# Mutating a minibinder against a PAS domain-containing protein

The target was a PAS domain-containing protein from Alphaproteobacteria.

Target sequence: MAQRFAFAYYPAFGALPDLGALNTYAKWWAGLVVRQGKPTRKSVSFTDLRGMHSRFTLCRVLEDNEDMVAHIVGEEVKALFKSYHAGKSLSFRKGTRIRELIDVSAIDQKRHLQKVTSGPSIALNRGRLTLINGRSIDVFALDFPLHPLPGEQPFVLTLYDFNIPPEDRGVPHSGLSAY

Starting minibinder sequence: MSRKEQRKLMKKLQKKLRRLFRRSSVNSFTEKQRKYFEIAFRILNKYRRSGGKKPLSDKEIKKLEKGLDKFEKLI

This is the structural model for those sequences.
């Protein structure tokens, strides 16, 4: 049985579990909220993401929060999900719908996106990539809501933290599952 | 308080909020730290969203200043 993705939601200001490098970016996000109230996709610069420039995605939220579609995908994130294409000709790139990559129901994704887009709360996603060699890669991701610009749907900035040992690089995986 | 005086005060208090945020560790806020910081943030954000066109009440200003003061003492 594929486990349901467990999303944890944290207020913009408050304690977080130890998320390693992602804690620094959660603090950075809180600072954007302090300065701007409702950060937008224009509030984020490549300078802000210097340590994560290849480990982020920017996704546009589709109408009625049905799913998200990738707008920008960092190269390390592309590589992480490229190993997941067992039986499918999919890769994580501009235009990819997130439900094509992650086994999450339409109802759960809509509920998740309603929660993320409704306020300055951030969301933690925990997942595991199970390699065909029997090993696993833990994947942590933080979703940061970006308030829509006029005439646009909201965006979600996601920062990933994962470590792929050299011996496991390029090994296919069966997909991202809940932790 | 006049509209001009309130605008000047809100700029000062926004600077204070930002300074206290930098001096703190948001990822490890206690419940009290979060409570007072959020009270101050929400009142300042309410003022900011109006573009300064909708003045805060005296009660709101006192609550904002107290929130910042209480937060400062907890960090």
């Amino acid at each position: 049985m594929a486990q349901r993705f467990a999303f944890a939601y944290y207020p913009a200001f408050g304690a977080l579990p130890d998320l390693g490098a992602l804690n620094t970016y959660a603090k950075w996000w809180a600072g954007l909220v302090v300065r701007q109230g409702k950060p937008t996709r224009k509030s984020v610069s490549f300078t802000d993401l210097r340590g994560m420039h290849s480990r982020f995605t920017l996704c546009r939220v589709l109408e009625d929060n049905e799913d998200m579609v990738a707008h920008i995908v960092g190269e390390e994130v592309k590589a992480l999900f490229k190993s997941y294409h067992a039986g499918k000709s999919l890769s994580f790139r501009k235009g990819t719908r997130i439900r094509e990559l992650i086994d999450v129901s339409a109802i759960d994704q809509k509920r998740h996106l309603q929660k993320v887009t409704s306020g300055p709360s951030i969301a933690l996603n925990r997942g595991r990539l199970t390699l065909i060699n029997g090993r696993s890669i833990d994947v942590f991701a933080l979703d940061f809501p970006l308030h829509p610009l006029p005439g646009e749907q909201p965006f979600v900035l996601t920062l990933y933290d994962f470590n792929i040992p050299p011996e496991d690089r390029g090994v296919p995986h069966s997909g991202l599952s809940a932790y | 308080m006049s509209r001009k005086e309130q605008r000047k005060l809100m700029k000062k208090l926004q600077k204070k909020l930002r300074r206290l945020f930098r001096r703190s560790s948001v990822n490890s806020f206690t419940e009290k730290q979060r409570k007072y910081f959020e009270i101050a943030f929400r009142i300042l954000n309410k003022y900011r969203r109006s573009g300064g066109k909708k003045p805060l009440s005296d009660k709101e200003i006192k609550k904002l200043e107290k929130g910042l003061d209480k937060f400062e003492k907890l960090i």

All structures were computed, and each effect reported here reflects a model's assessment of the predicted interface, not a measurement.

## Mutant 1: Phe37Tyr

Phe37Tyr, in the binder's second helix, lowered predicted affinity relative to the starting design, which served as the parent sequence. Phe37 had rested against the target's Phe13 and Val34, whereas the mutant could not be placed reliably. Tyrosine adds only a hydroxyl, so this nonpolar patch may have offered that group neither room nor a hydrogen-bond partner.

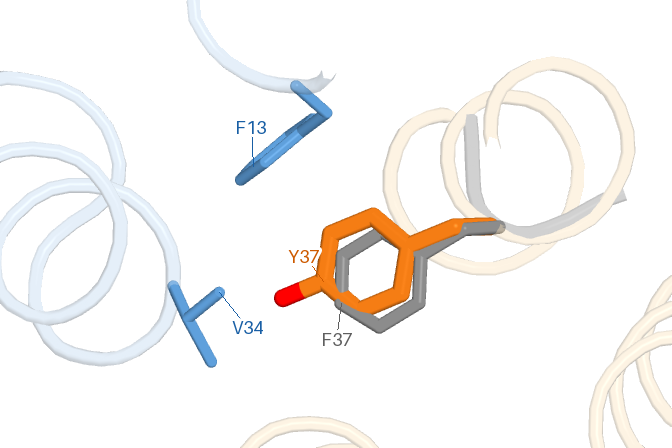
Phe37Tyr laid onto the parent's pose, with the old side chain in gray, the new one in orange and the target's Phe13 and Val34 in blue. Throughout, dashed lines are the polar contacts of just the one model drawn; a bond that most other predictions lack is treated as absent in the text.

## Mutant 2: Arg48Leu

With Arg48Leu, further along the second helix, predicted affinity fell. Arg48 had hydrogen-bonded to the backbone of the target's Val34, Arg35 and Gln36, at the end of a helix, while lying against Gln36. Exposed carbonyls at a helix end suit arginine's positive charge and multiple donors. A leucine side chain offers neither, which may explain why no dependable binding mode emerged.

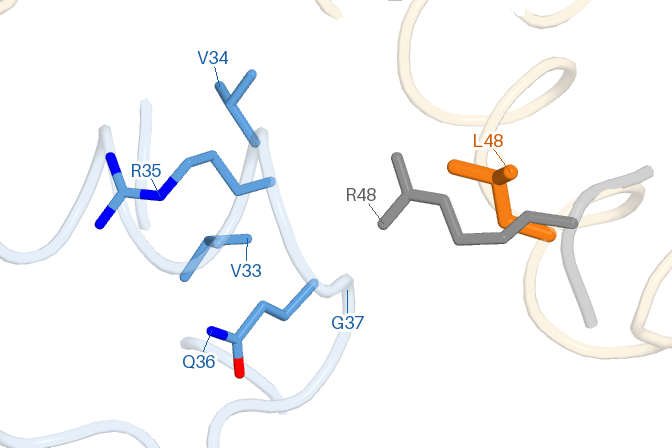
Arg48Leu beside the target's stretch from Val33 to Gly37.

## Mutant 3: Asn27Trp

Predicted affinity dropped with Asn27Trp, in the loop between the binder's helices. Asn27 had made a backbone-to-backbone hydrogen bond with the target's Leu16 and a side-chain bond to the backbone of the target's Asn23. The mutant's placement was uncertain, but a bulky indole was plausibly a poor substitute for a small amide so near the target's main chain.

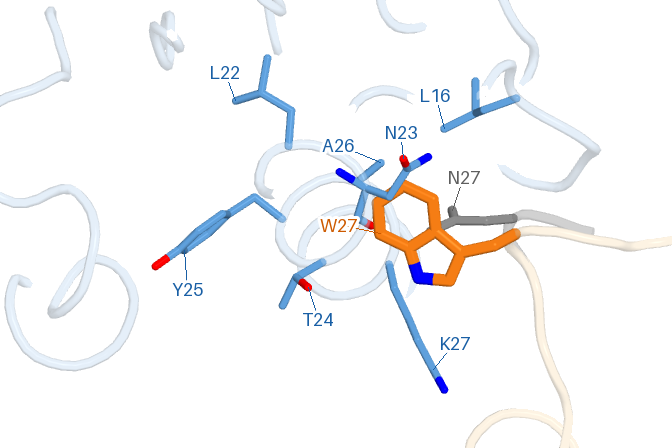
Asn27Trp overlaid on the parent's pose, with the target's Leu16 and Leu22 through Lys27.

## Mutant 4: Phe21Gln

The Phe21Gln mutation, in the first helix, reduced predicted affinity. The ring had covered the target's Phe13, Ala30, Gly31 and Val34, a nonpolar surface where small alanine and glycine residues leave space for a large side chain. Flexible, polar glutamine probably filled that space poorly, and the model found no convincing arrangement for the complex.

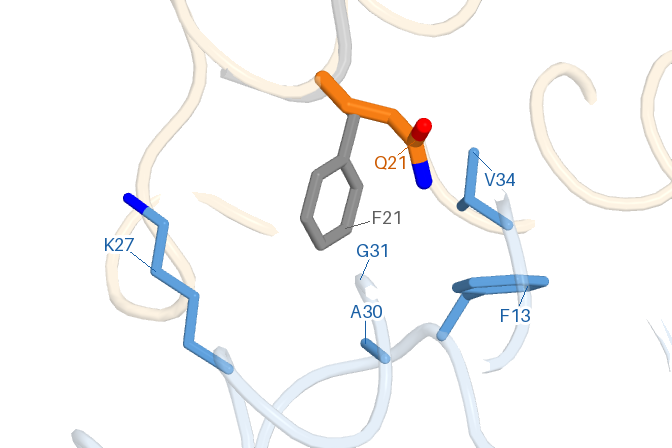
Phe21Gln superimposed on the parent's pose, among the target's Phe13, Lys27, Ala30, Gly31 and Val34.

## Mutant 5: Asn27Ile

Asn27Ile brought a fall in predicted affinity. Isoleucine is much smaller than tryptophan, yet it too left the binder without a well-defined position, so bulk alone seemed an incomplete explanation. Its hydrocarbon side chain could not reproduce asparagine's hydrogen bond to the target's Asn23 backbone.

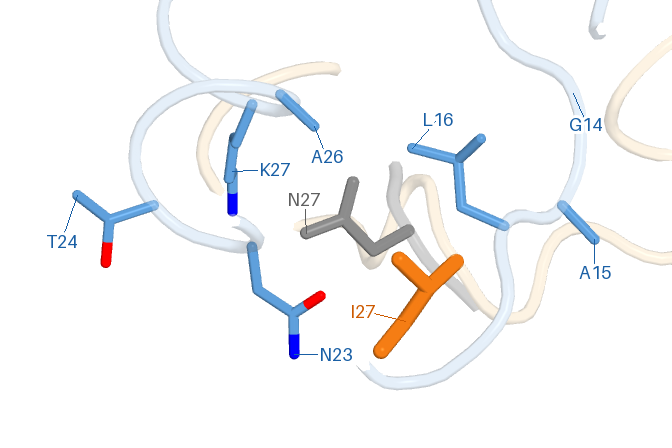
Asn27Ile with nearby target residues, including Leu16, Asn23 and Lys27.

## Mutant 6: Arg48Val

Under Arg48Val, predicted affinity declined. Valine is short and nonpolar, with no side-chain donor for the backbone of the target's Val34 to Gln36, and it is also less favorable in a helix than arginine. Either feature could have mattered, as the modelled complex was too uncertain to separate them.

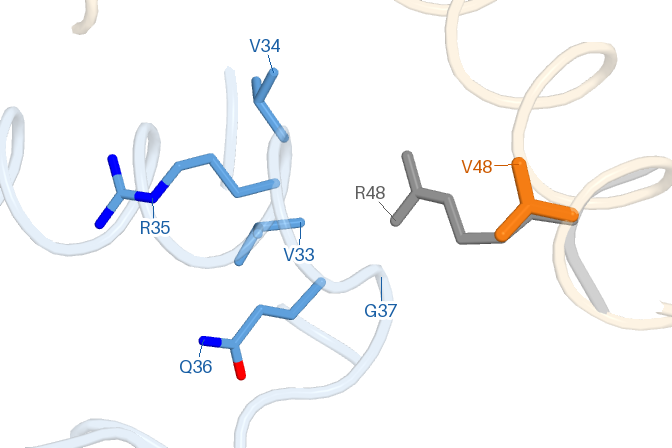
Arg48Val laid onto the parent's pose, next to the target's Val33 through Gly37.

## Mutant 7: Arg48Gln

Arg48Gln also lowered predicted affinity. Glutamine can donate hydrogen bonds, but it is neutral and shorter than arginine, and the mutant had no trustworthy placement. Polarity alone was apparently not enough to replace arginine's bonds to the end of the target helix.

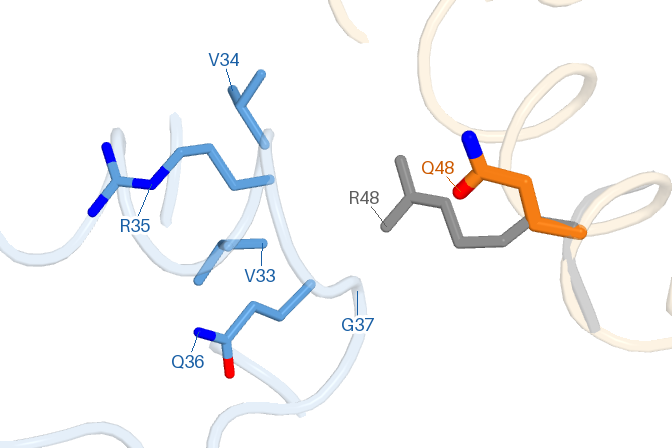
Arg48Gln overlaid on the parent's pose, with the target's Val33, Val34, Arg35, Gln36 and Gly37.

## Mutant 8: Asn27Val

Predicted affinity fell with Asn27Val. Although valine is close to asparagine in size, the binding mode was again unresolved. Tryptophan, isoleucine and valine all removed the amide that bonded to the target's Asn23, suggesting that this bond, or a loop shape that asparagine readily adopts, was important.

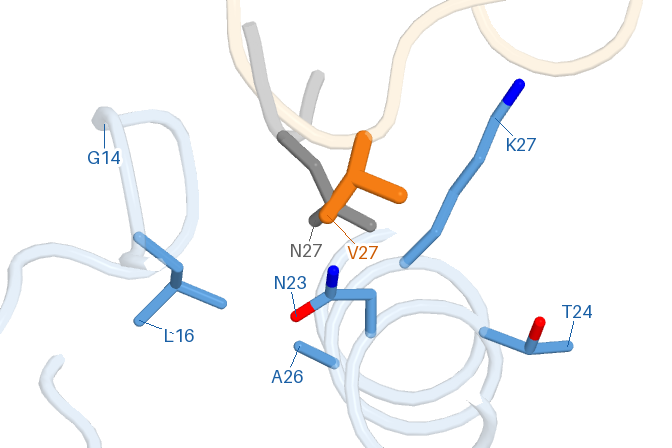
Asn27Val near the target's Gly14, Leu16, Asn23, Thr24, Ala26 and Lys27.

## Mutant 9: Ser25Asn

Ser25Asn, in the binder's loop, raised predicted affinity. Serine had made no consistent contact with the target, while asparagine just grazed the target's Lys27. So light a contact hardly explained the gain, and an effect on loop shape was also possible. The mutation was carried forward into the parent sequence.

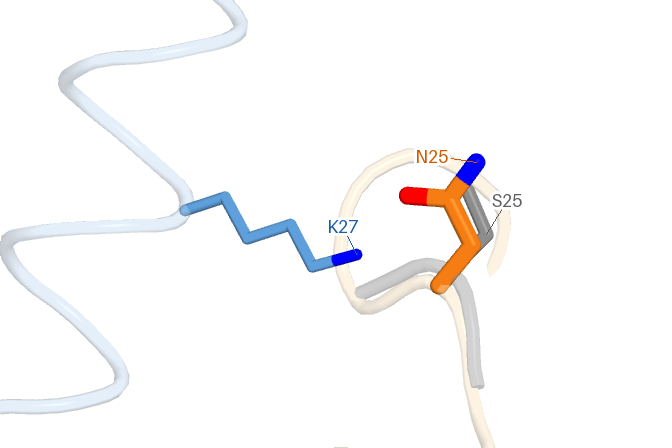
Ser25Asn beside the target's Lys27.

## Mutant 10: Glu38Asp

With Glu38Asp, in the second helix, predicted affinity fell sharply. In the new parent sequence, Glu38 lay against the target's Phe13, but the mutant could not be positioned with confidence. Aspartate keeps the charge with one methylene fewer, so reduced reach toward the ring, or its weaker preference for helices, may have been responsible. Glu38 stayed.

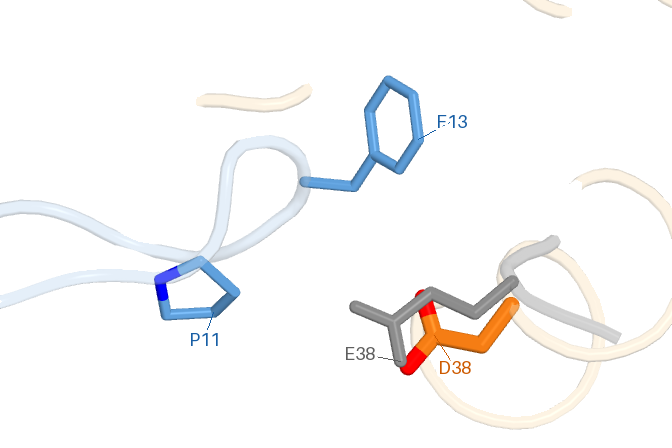
Glu38Asp superimposed on the parent's pose, with the target's Pro11 and Phe13.

## Mutant 11: Gln14Trp

Predicted affinity rose with Gln14Trp, in the first helix. Glutamine had hydrogen-bonded to the backbone of the target's Val34, a residue that tryptophan only brushed. Elsewhere, the binder's Arg18 stopped packing against the target's Arg35, its Asn27 lost the backbone bond to the target's Leu16, and its Phe29 loosened from the target's Phe13.

These changes were mostly losses and did not account for the rise. Trp14 joined Asn25 in the parent sequence.

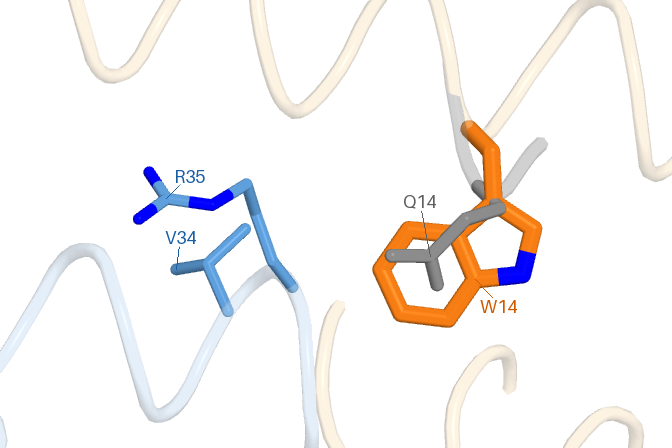
Gln14Trp next to the target's Val34 and Arg35.

## Mutant 12: Phe29Trp

Phe29Trp, in the binder's loop, produced a large rise in predicted affinity. Where Phe29 had only skimmed the target's Phe13, tryptophan settled against it, probably because the broader indole could span the gap.

The surroundings shifted as well. The binder's Asn27 gained packing with the target's Asn23, and its Arg34 formed a hydrogen bond to the target's Gly14 backbone. Meanwhile, the binder's Val26 and Glu38 lost their packing with the target's Ala30 and Phe13, respectively. The benefit may therefore have involved both the ring contact and this rearrangement. Trp29 was kept in the parent sequence.

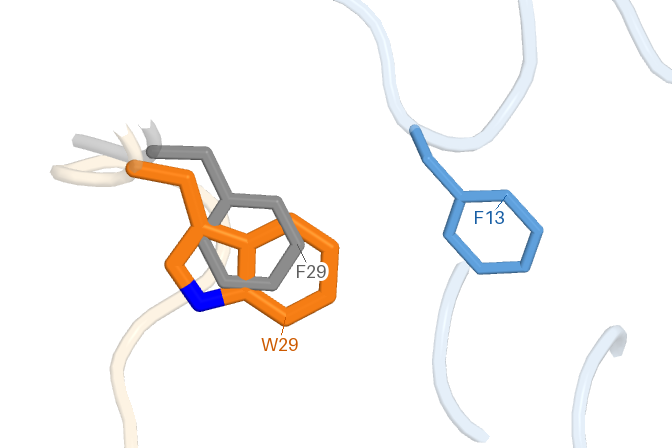
Phe29Trp with the target's Phe13.

## Mutant 13: Arg48Lys

Arg48Lys sent predicted affinity steeply down. In this parent sequence, arginine bonded to the backbone of the target's Val34 and Arg35 and leaned on Gln36. Lysine made only glancing contact with the target's Arg35, Gln36 and Gly37. Since the positive charge was preserved, the likely requirement was arginine's flat guanidinium group, which can bridge neighboring carbonyls and which leucine, valine and glutamine also lacked. Arg48 was retained.

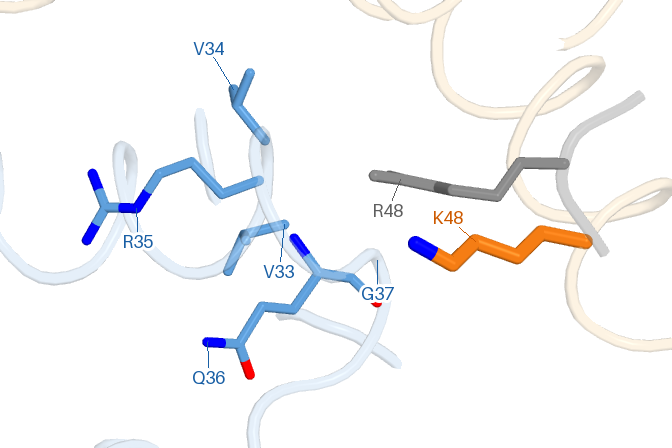
Arg48Lys alongside the target's Val33 through Gly37.

## Mutant 14: Phe21Tyr

With Phe21Tyr, predicted affinity dropped markedly. Tyrosine kept the contacts with the target's Phe13, Ala30, Gly31 and Val34 and added hydrogen bonds to the backbone of the target's Lys27 and Gly31. The contacts alone thus gave no reason for the fall. One possibility is that burying the hydroxyl cost more than it recovered from backbone groups already bonded within a helix. As with glutamine, a polar group seemed unwelcome here, and Phe21 remained.

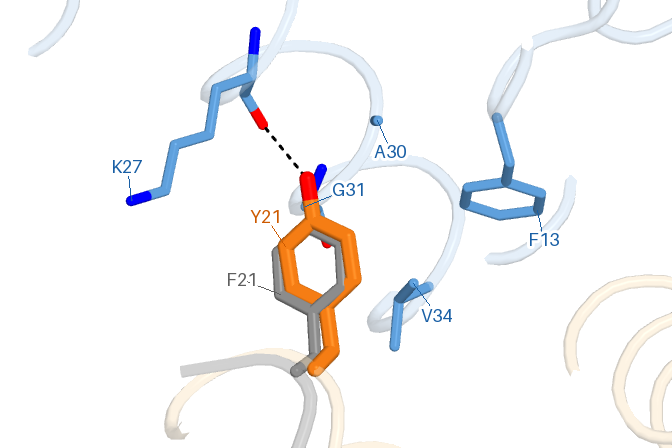
Phe21Tyr among the target's Phe13, Lys27, Ala30, Gly31 and Val34.

## Mutant 15: Trp14Gln

The reversion Trp14Gln left predicted affinity essentially unchanged. Glutamine replaced tryptophan's faint contact with a hydrogen bond to the target's Val34 backbone. The binder's Arg18 again lay against the target's Arg35, and its Arg49 came up against the similarly charged Lys38 of the target, while its Phe41 lost packing with the target's Val34.

These changes may have offset one another, and tryptophan's earlier advantage was no longer evident with Trp29 present. The parent sequence kept Trp14.

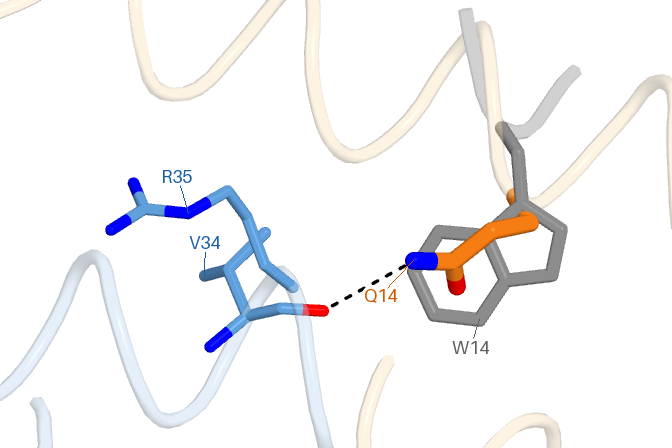
Trp14Gln beside the target's Val34 and Arg35.

## Ser25Asn, Gln14Trp and Phe29Trp together

The best design overall carried these three mutations, and its predicted affinity was far above that of the starting design, with a confidently modelled interface.

Final sequence: MSRKEQRKLMKKLWKKLRRLFRRSNVNSWTEKQRKYFEIAFRILNKYRRSGGKKPLSDKEIKKLEKGLDKFEKLI

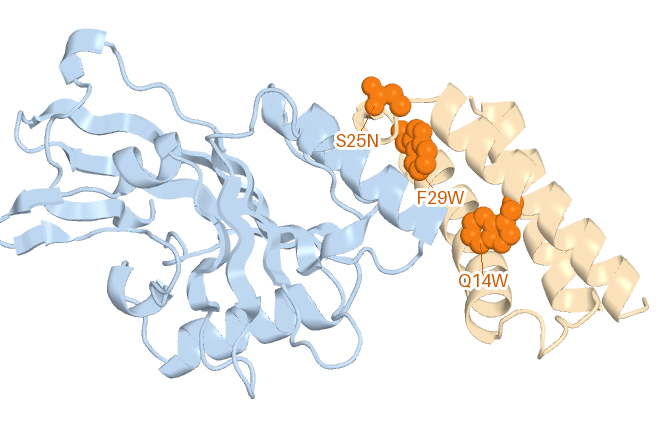
The whole final complex, with the target in pale blue, the binder in pale orange and the side chains from Gln14Trp, Ser25Asn and Phe29Trp as orange spheres.

## What this target wants from a binder

The predictions favored a nonpolar, largely aromatic cover over the target's Phe13 and Val34. The binder's Phe21, Phe37 and Phe41 each reached both residues. Its Leu17 added contact with the target's Val34, and its Val26 and Trp29 with the target's Phe13. Tryptophan at binder position 29 gave the largest predicted gain.

Around this core, they favored polar side chains suited to the target's backbone: the binder's Arg48 for the helix end at Val34 and Arg35, and its Asn27 for Asn23. The binder's Arg34 also bonded to the backbone of the target's Phe13 and Gly14, although it was never mutated. Asparagine was preferred to serine at binder position 25, and glutamate to aspartate at 38, while position 14 accepted tryptophan or glutamine once Trp29 was in place.

The predictions argued against adding a hydroxyl to the binder's Phe21 or Phe37, placing glutamine at 21, putting hydrophobic residues at 27, shortening Glu38, or replacing Arg48, even with lysine. Neither a conserved charge nor an extra hydrogen bond was enough to protect predicted affinity.